Student: The target is a lipocalin-like protein from Christiangramia: MRKLIILFVASIFLSSCSSSDDSLLIVDLTVDSLSGTWKMTDAYVSPGGETTWQTVENGREYTFSPNGNFNATQDECPTGTYNLDLDENTLSFTCTNDTESMRSFRVVSITESEMEISYIGCIEACIYRYRKQ

The starting nanobody, numbered sequentially, is: QVKLQESGGGLVQPGESLTLSCAVSVRLDILRSVGWYRQAPGKQREMVASISRSGRTNYLDSVKGRFTVSRDNTKNTVKLQMNSLKPEDTAIYYCNALVEENYNFDHYWGQGTQVTVSS

The two are predicted to dock like this:
């Protein structure tokens, strides 16, 4: 009944209302869901109070491979390995030629198309949005 | 470059107190945070206490209520007051500064100061 009413009204209503919502569903953080290329699009970096999301033009890209390697653009750490701690939802980076890295993020949310990560070293918010390419 | 130099380490008995101090070569208000890490033999370096640019603090759970981080922006110094010290607090303590620039994070370290709490 409801689907027939939607079809009677217009296919535009059907396509505009439901199909895009599934791409924003939160998925589990796994090597598979993380794998691919992600571009930074927005940053929320608090100086010690309220701030707003800022658009990042031509932002950094991370590419995560299923084998545990990553590549990054616009970064002093352009290649290395990553580790997922699934109990803590933590993504950690170790740069090529380093034995340890202090660069770790909590994955706040991940979908098929978007990811938010928070830098663990910030006491105030340092949250970044990435869009899957 | 940010240079950091620790002082105030030493040998103490359980239950005693110790104050670490760190001289920082730049103004503290240009740093994202400053604080203290420690490394015991055979263990990974861990955050102990950190204070942000705005003055908010974060502590390792096992030191909450015993340790206090503070800073003096006029002297560019960071301090760690360590009370009720336990043998488990034995480690090299490192002063640390976090710089955030263009969405990159860099840590700068001092050479460390030994704190030993006898068993």
């Amino acid at each position: 009944m409801r689907k027939l009413i939607i079809l009677f009204v217009a296919s535009i209503f059907l396509s505009s209302c439901s199909s895009s919502d599934d791409s924003l569903l939160i998925v589990d953080l796994t090597v598979d869901s993380l794998s691919g290329t992600w571009k930074m699009t927005d940053a929320y970096v608090s100086p010690g109070g309220e701030t707003t999301w800022q658009t990042v033009e031509n932002g950094r890209e991370y590419t995560f491979s299923p084998n545990g390697n990553f590549n990054a653009t616009q970064d002093e750490c352009p290649t290395g390995t990553y580790n997922l701690d699934l109990d803590e939802n933590t993504l950690s980076f170790t740069c090529t030629n380093d034995t340890e890295s202090m660069r770790s993020f909590r994955v706040v949310s991940i979908t098929e198309s978007e990811m938010e990560i928070s830098y663990i070293g910030c006491i105030e918010a340092c949250i970044y949005r990435y869009r899957k390419q | 470059q940010v240079k950091l130099q620790e002082s105030g380490g030493g040998l103490v008995q359980p239950g005693e107190s110790l104050t670490l101090s760190c001289a920082v070569s730049v103004r503290l208000d240009i740093l994202r945070s400053v604080g203290w890490y420690r490394q015991a033999p055979g263990k990974q370096r861990e955050m102990v206490a950190s204070i942000s640019r705005s003055g908010r603090t974060n502590y390792l759970d096992s030191v909450k209520g015993r340790f206090t981080v503070s800073r003096d922006n006029t002297k560019n110094t960071v301090k760690l007051q360590m009370n009720s010290l336990k043998p488990e607090d034995t480690a090299i303590y490192y002063c640390n500064a976090l710089v955030e620039e263009n969405y990159n994070f860099d840590h700068y370290w001092g050479q460390g100061t030994q704190v030993t709490v006898s068993s």

Tutor: Every structure here is computed, and each effect reflects a prediction about the modelled interface, not a measurement.

Student: What does L98F do in the binder's CDR3?

Tutor: It is predicted to weaken binding. Leu98 rests against the target's Tyr119 and Gly121, whereas the phenylalanine variant has no reliable placement. The ring may be too bulky there. Leucine stays.

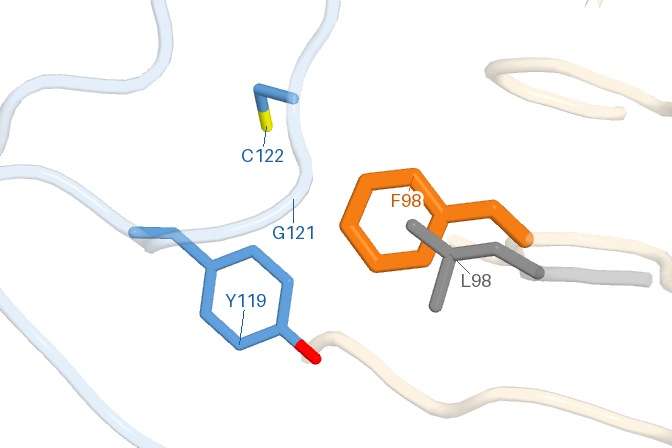
L98F beside target Tyr119, Gly121 and Cys122, with the old side chain gray, the new one orange and target residues blue. The close-ups each come from a single predicted structure, whose polar contacts are dashed; some don't hold up in repeat predictions, and the text doesn't count them.

Student: What about N58K+F105E, in CDR2 and CDR3?

Tutor: Computed binding goes up. Lys58 lies against target Ile123, as asparagine does. Glu105 gives up phenylalanine's contacts with target Cys122 and Cys126, but still touches Tyr119 and Tyr128 and adds a hydrogen bond to Tyr128. Binder Leu98 also reaches Cys122, and binder Asn104 bonds to target Arg103. Neither mutation can take the credit alone, and both enter the parent sequence.

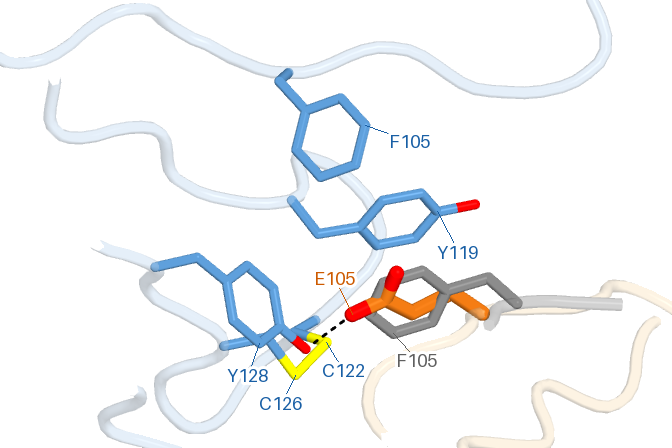
Binder F105E with the target's own Phe105, Tyr119, Cys122, Cys126 and Tyr128.

Student: And S52L+E105F?

Tutor: The pair is predicted to destabilize the complex greatly, leaving its arrangement uncertain. In the parent sequence, CDR2's Ser52 touches target Ile123 and hydrogen-bonds to Glu124, while Glu105 bonds to Tyr128. Neither new side chain can form such bonds, though their effects cannot be separated. Both are dropped.

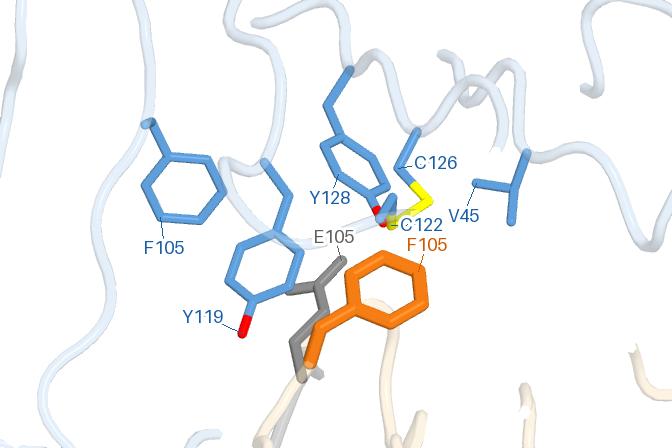
Binder E105F near target Val45, Tyr119, Cys122, Cys126 and Tyr128.

Student: How does Y103S in CDR3 fare?

Tutor: Predicted binding is far weaker, and no dependable pose emerges. Tyr103 nestles among target Met40, Ala43, Val45, Val56 and Tyr128, with its backbone bonded to Arg60. Serine is probably too small to cover this hydrophobic patch, so tyrosine remains.

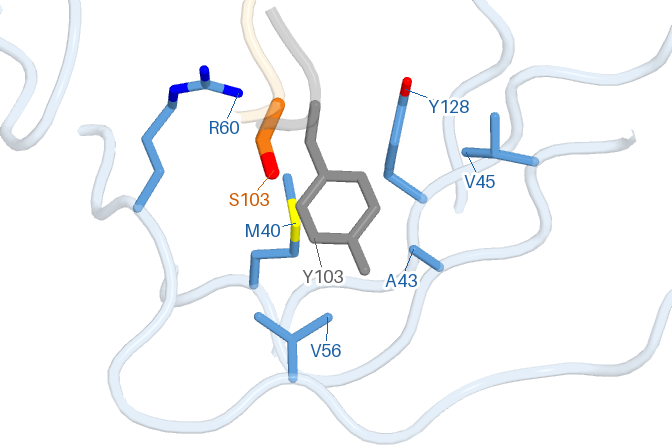
Y103S laid onto the earlier pose, with target Met40, Ala43, Val45, Val56, Arg60 and Tyr128.

Student: And Y103F at the same position?

Tutor: This too is predicted to be very harmful, with no trustworthy placement. A ring alone seems insufficient. The hydroxyl may matter, but the contacts do not show why, since Tyr103's hydrogen bond uses its backbone. The parent sequence stands.

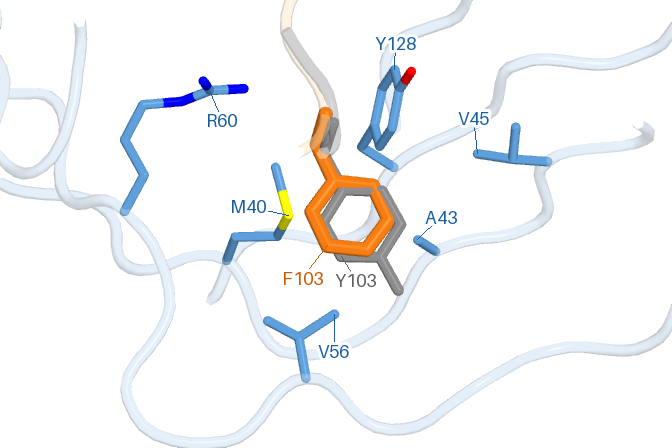
Y103F among target Met40, Ala43, Val45, Val56, Arg60 and Tyr128.

Student: What happens with L98I?

Tutor: Computed binding drops sharply. Leucine touches target Tyr119 and Cys122, while isoleucine keeps only Tyr119, and the binder shifts. Taken with the phenylalanine result, this suggests that shape matters here as well as hydrophobicity. Leu98 is retained.

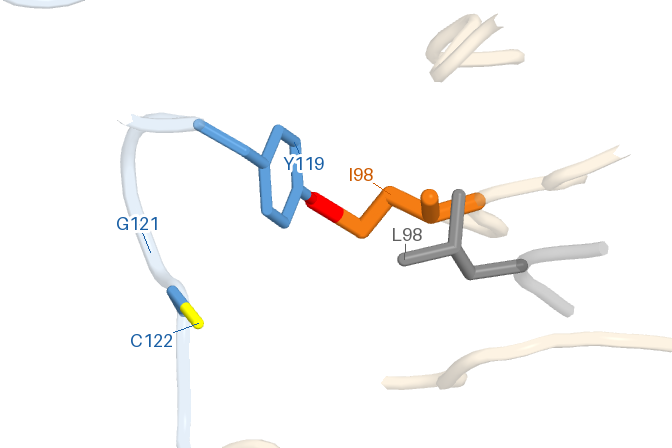
L98I next to target Tyr119, Gly121 and Cys122.

Student: What is the effect of H107I, in CDR3?

Tutor: It is predicted to weaken binding greatly. Histidine hydrogen-bonds to target Tyr119, whereas isoleucine only leans on Tyr119 and Arg103. Binder Tyr103 also loses target Val45. Nonpolar contact apparently cannot replace that bond, so histidine stays.

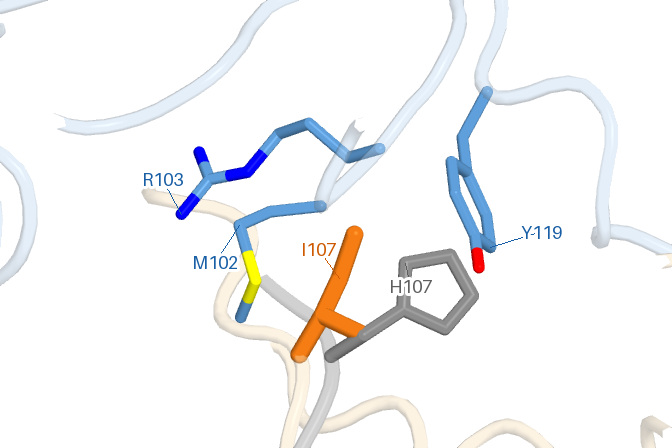
H107I with target Met102, Arg103 and Tyr119, the old binder laid onto the new pose.

Student: And N104G, in the same loop?

Tutor: Predicted binding is much weaker, and the binder's position becomes uncertain. Asn104 hydrogen-bonds to target Arg103. Glycine removes the side chain and may also loosen the loop that carries Tyr103 and Glu105. Asparagine is kept.

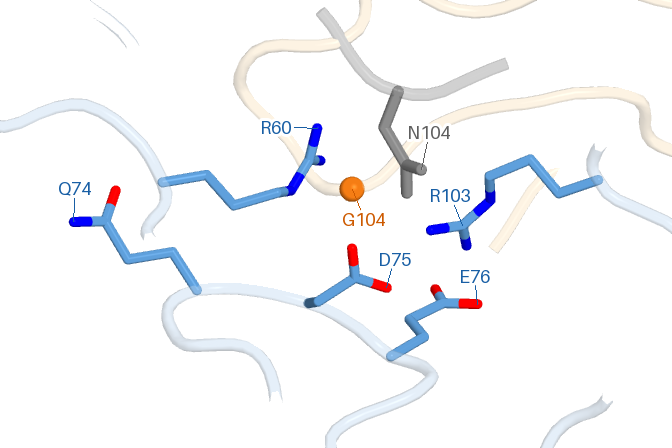
N104G near target Arg60, Gln74, Asp75, Glu76 and Arg103.

Student: What does R32Y do in CDR1?

Tutor: It is predicted to stabilize the complex. Arginine bonds to the backbone of target Ser46 and Ala125 and touches Cys126. Tyrosine preserves all that, adds a bond to the Glu124 backbone, and lies against Ser46, Pro47 and Cys122. Its ring plausibly fills the space between these two stretches of target while still offering a polar tip. CDR2 gains contacts too, although Asn104 loses its bond to target Arg103. Tyr32 joins the parent sequence.

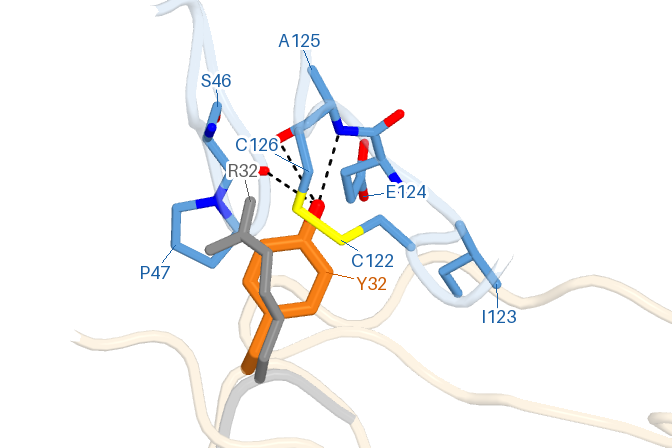
R32Y with target Ser46, Pro47 and Cys122 through Cys126.

Student: How about S52T?

Tutor: The prediction is that it is helpful. Serine touches target Ile123 and Glu124 and bonds to the latter. Threonine keeps Ile123 but trades Glu124 for Pro47, touching it and bonding to its backbone. Binder Ser54 does likewise with Pro47, and binder Arg56 reaches Gly48. The added methyl may help seat CDR2 against this target loop. Thr52 is carried forward.

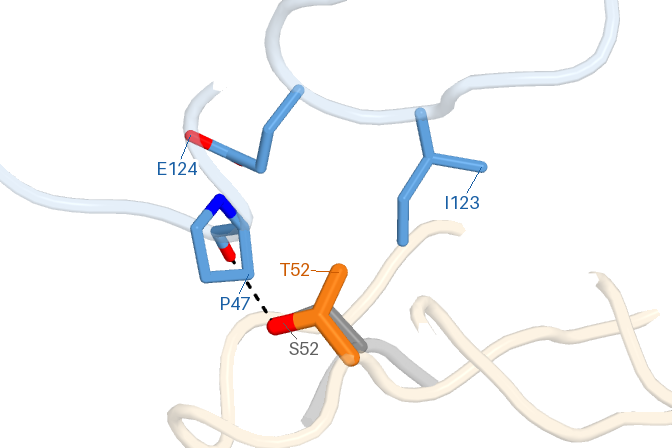
S52T beside target Pro47, Ile123 and Glu124.

Student: And the neighbouring mutation, R53Y?

Tutor: Computed binding goes down steeply. Both side chains touch target Pro47, and binder Arg56 loses Gly48, which hardly explains so large an effect. Arginine's charge might suit this acidic target, but that is conjecture. Arg53 remains.

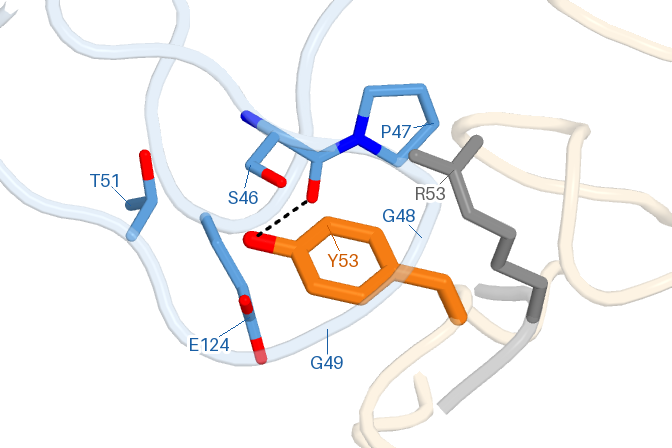
R53Y near target Ser46, Pro47, Gly48, Gly49, Thr51 and Glu124.

Student: What comes of K58V?

Tutor: It is predicted to destabilize the complex substantially. Valine touches target Ile123 just as lysine does, while binder Ser54 swaps its packing from Pro47 to Gly48. Lysine's length or charge may matter, but the contacts leave the cause unclear. Lys58 stays.

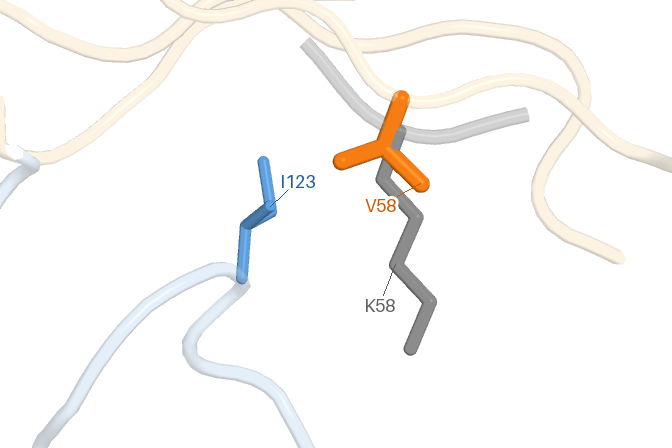
K58V beside target Ile123.

Student: What about T52W+H107V?

Tutor: Together they are predicted to be very harmful, and the complex cannot be modelled with confidence. The parent sequence has hydrogen bonds from Thr52 to target Pro47 and from His107 to Tyr119. Tryptophan may crowd the first site, and valine's side chain cannot bond at the second. Either could be responsible, and neither is kept.

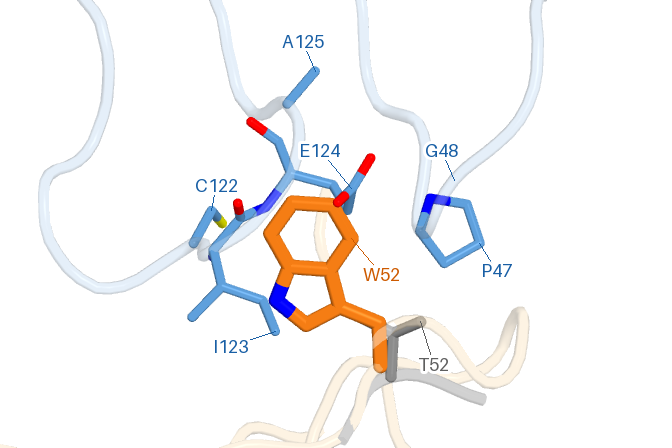
T52W laid onto the earlier pose, with target Pro47, Gly48 and Cys122 through Ala125.

Student: How does H107L compare with the parent sequence?

Tutor: Its predicted binding is far weaker. The bond to target Tyr119 disappears, and leucine finds no consistent contact. Binder Asn104 also loses its bond to target Arg60. As with isoleucine, this points to a need for a polar partner for Tyr119, so His107 remains.

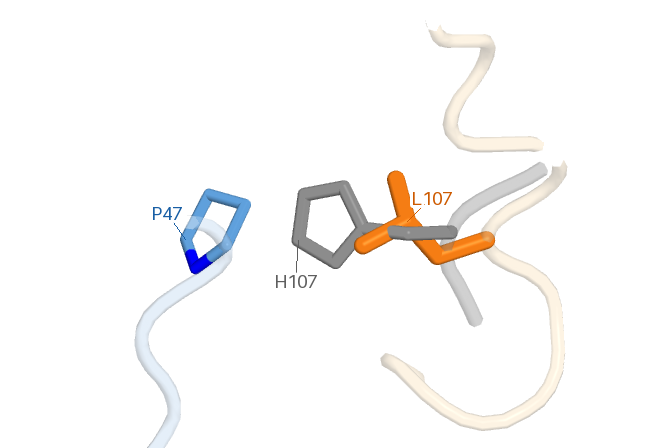
H107L and target Pro47, with the old binder laid onto the new pose.

Student: And E105F on its own?

Tutor: Computed binding falls a long way. Phenylalanine touches target Cys122 and Cys126 as well as Tyr119 and Tyr128, but forfeits the hydrogen bond to Tyr128. Binder Tyr32 also loses its bonds to the Glu124 and Ala125 backbone. The polar network seems worth more than the extra packing, which suggests that glutamate contributes to the predicted gain from N58K+F105E. Glu105 stays.

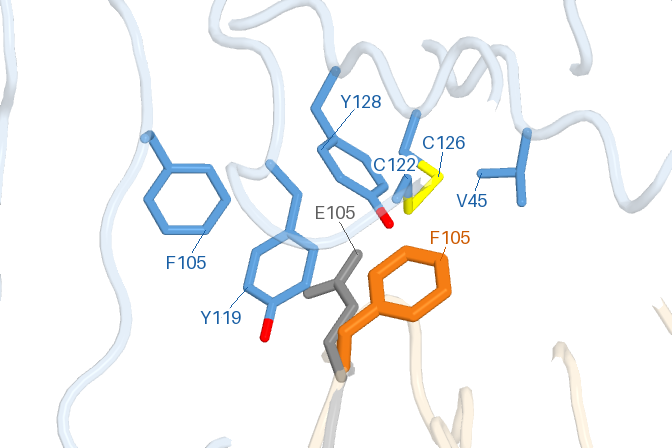
Binder E105F among target Val45, Phe105, Tyr119, Cys122, Cys126 and Tyr128.

Student: Which design is best overall?

Tutor: The one carrying R32Y+S52T+N58K+F105E. Its interface is modelled confidently, and its predicted binding is far stronger than that of the starting design. Its sequence is: QVKLQESGGGLVQPGESLTLSCAVSVRLDILYSVGWYRQAPGKQREMVASITRSGRTKYLDSVKGRFTVSRDNTKNTVKLQMNSLKPEDTAIYYCNALVEENYNEDHYWGQGTQVTVSS

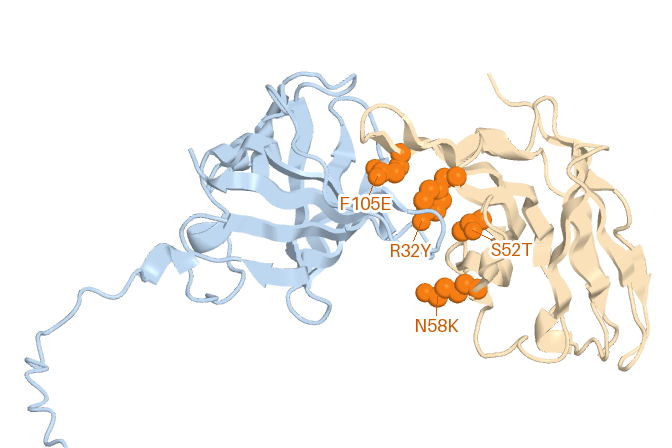
The whole final complex, with the target pale blue, the binder pale orange and side chains that differ from the start as orange spheres.

Student: So what does this target want from a binder?

Tutor: In CDR3, the predictions favor Tyr103 on the hydrophobic patch around target Met40, Val45 and Tyr128, and Leu98 against Tyr119 and Cys122. Around these they favor hydrogen-bonding side chains: Asn104 for target Arg60 and Arg103, Glu105 for Tyr128, and His107 for Tyr119.

In the other binder loops, they favor Tyr32 bridging the target backbone at Ser46, Glu124 and Ala125, a small hydroxyl-bearing Thr52 at Pro47, and long, basic Arg53 and Lys58 beside Pro47 and Ile123.

They argue against trading the polar side chains at binder positions 105 and 107 for purely hydrophobic ones, or stripping position 104 to glycine. Bulky residues at 52 look unpromising, though they appear only in paired mutations. At 98 and 103, even close chemical relatives are predicted to weaken binding greatly.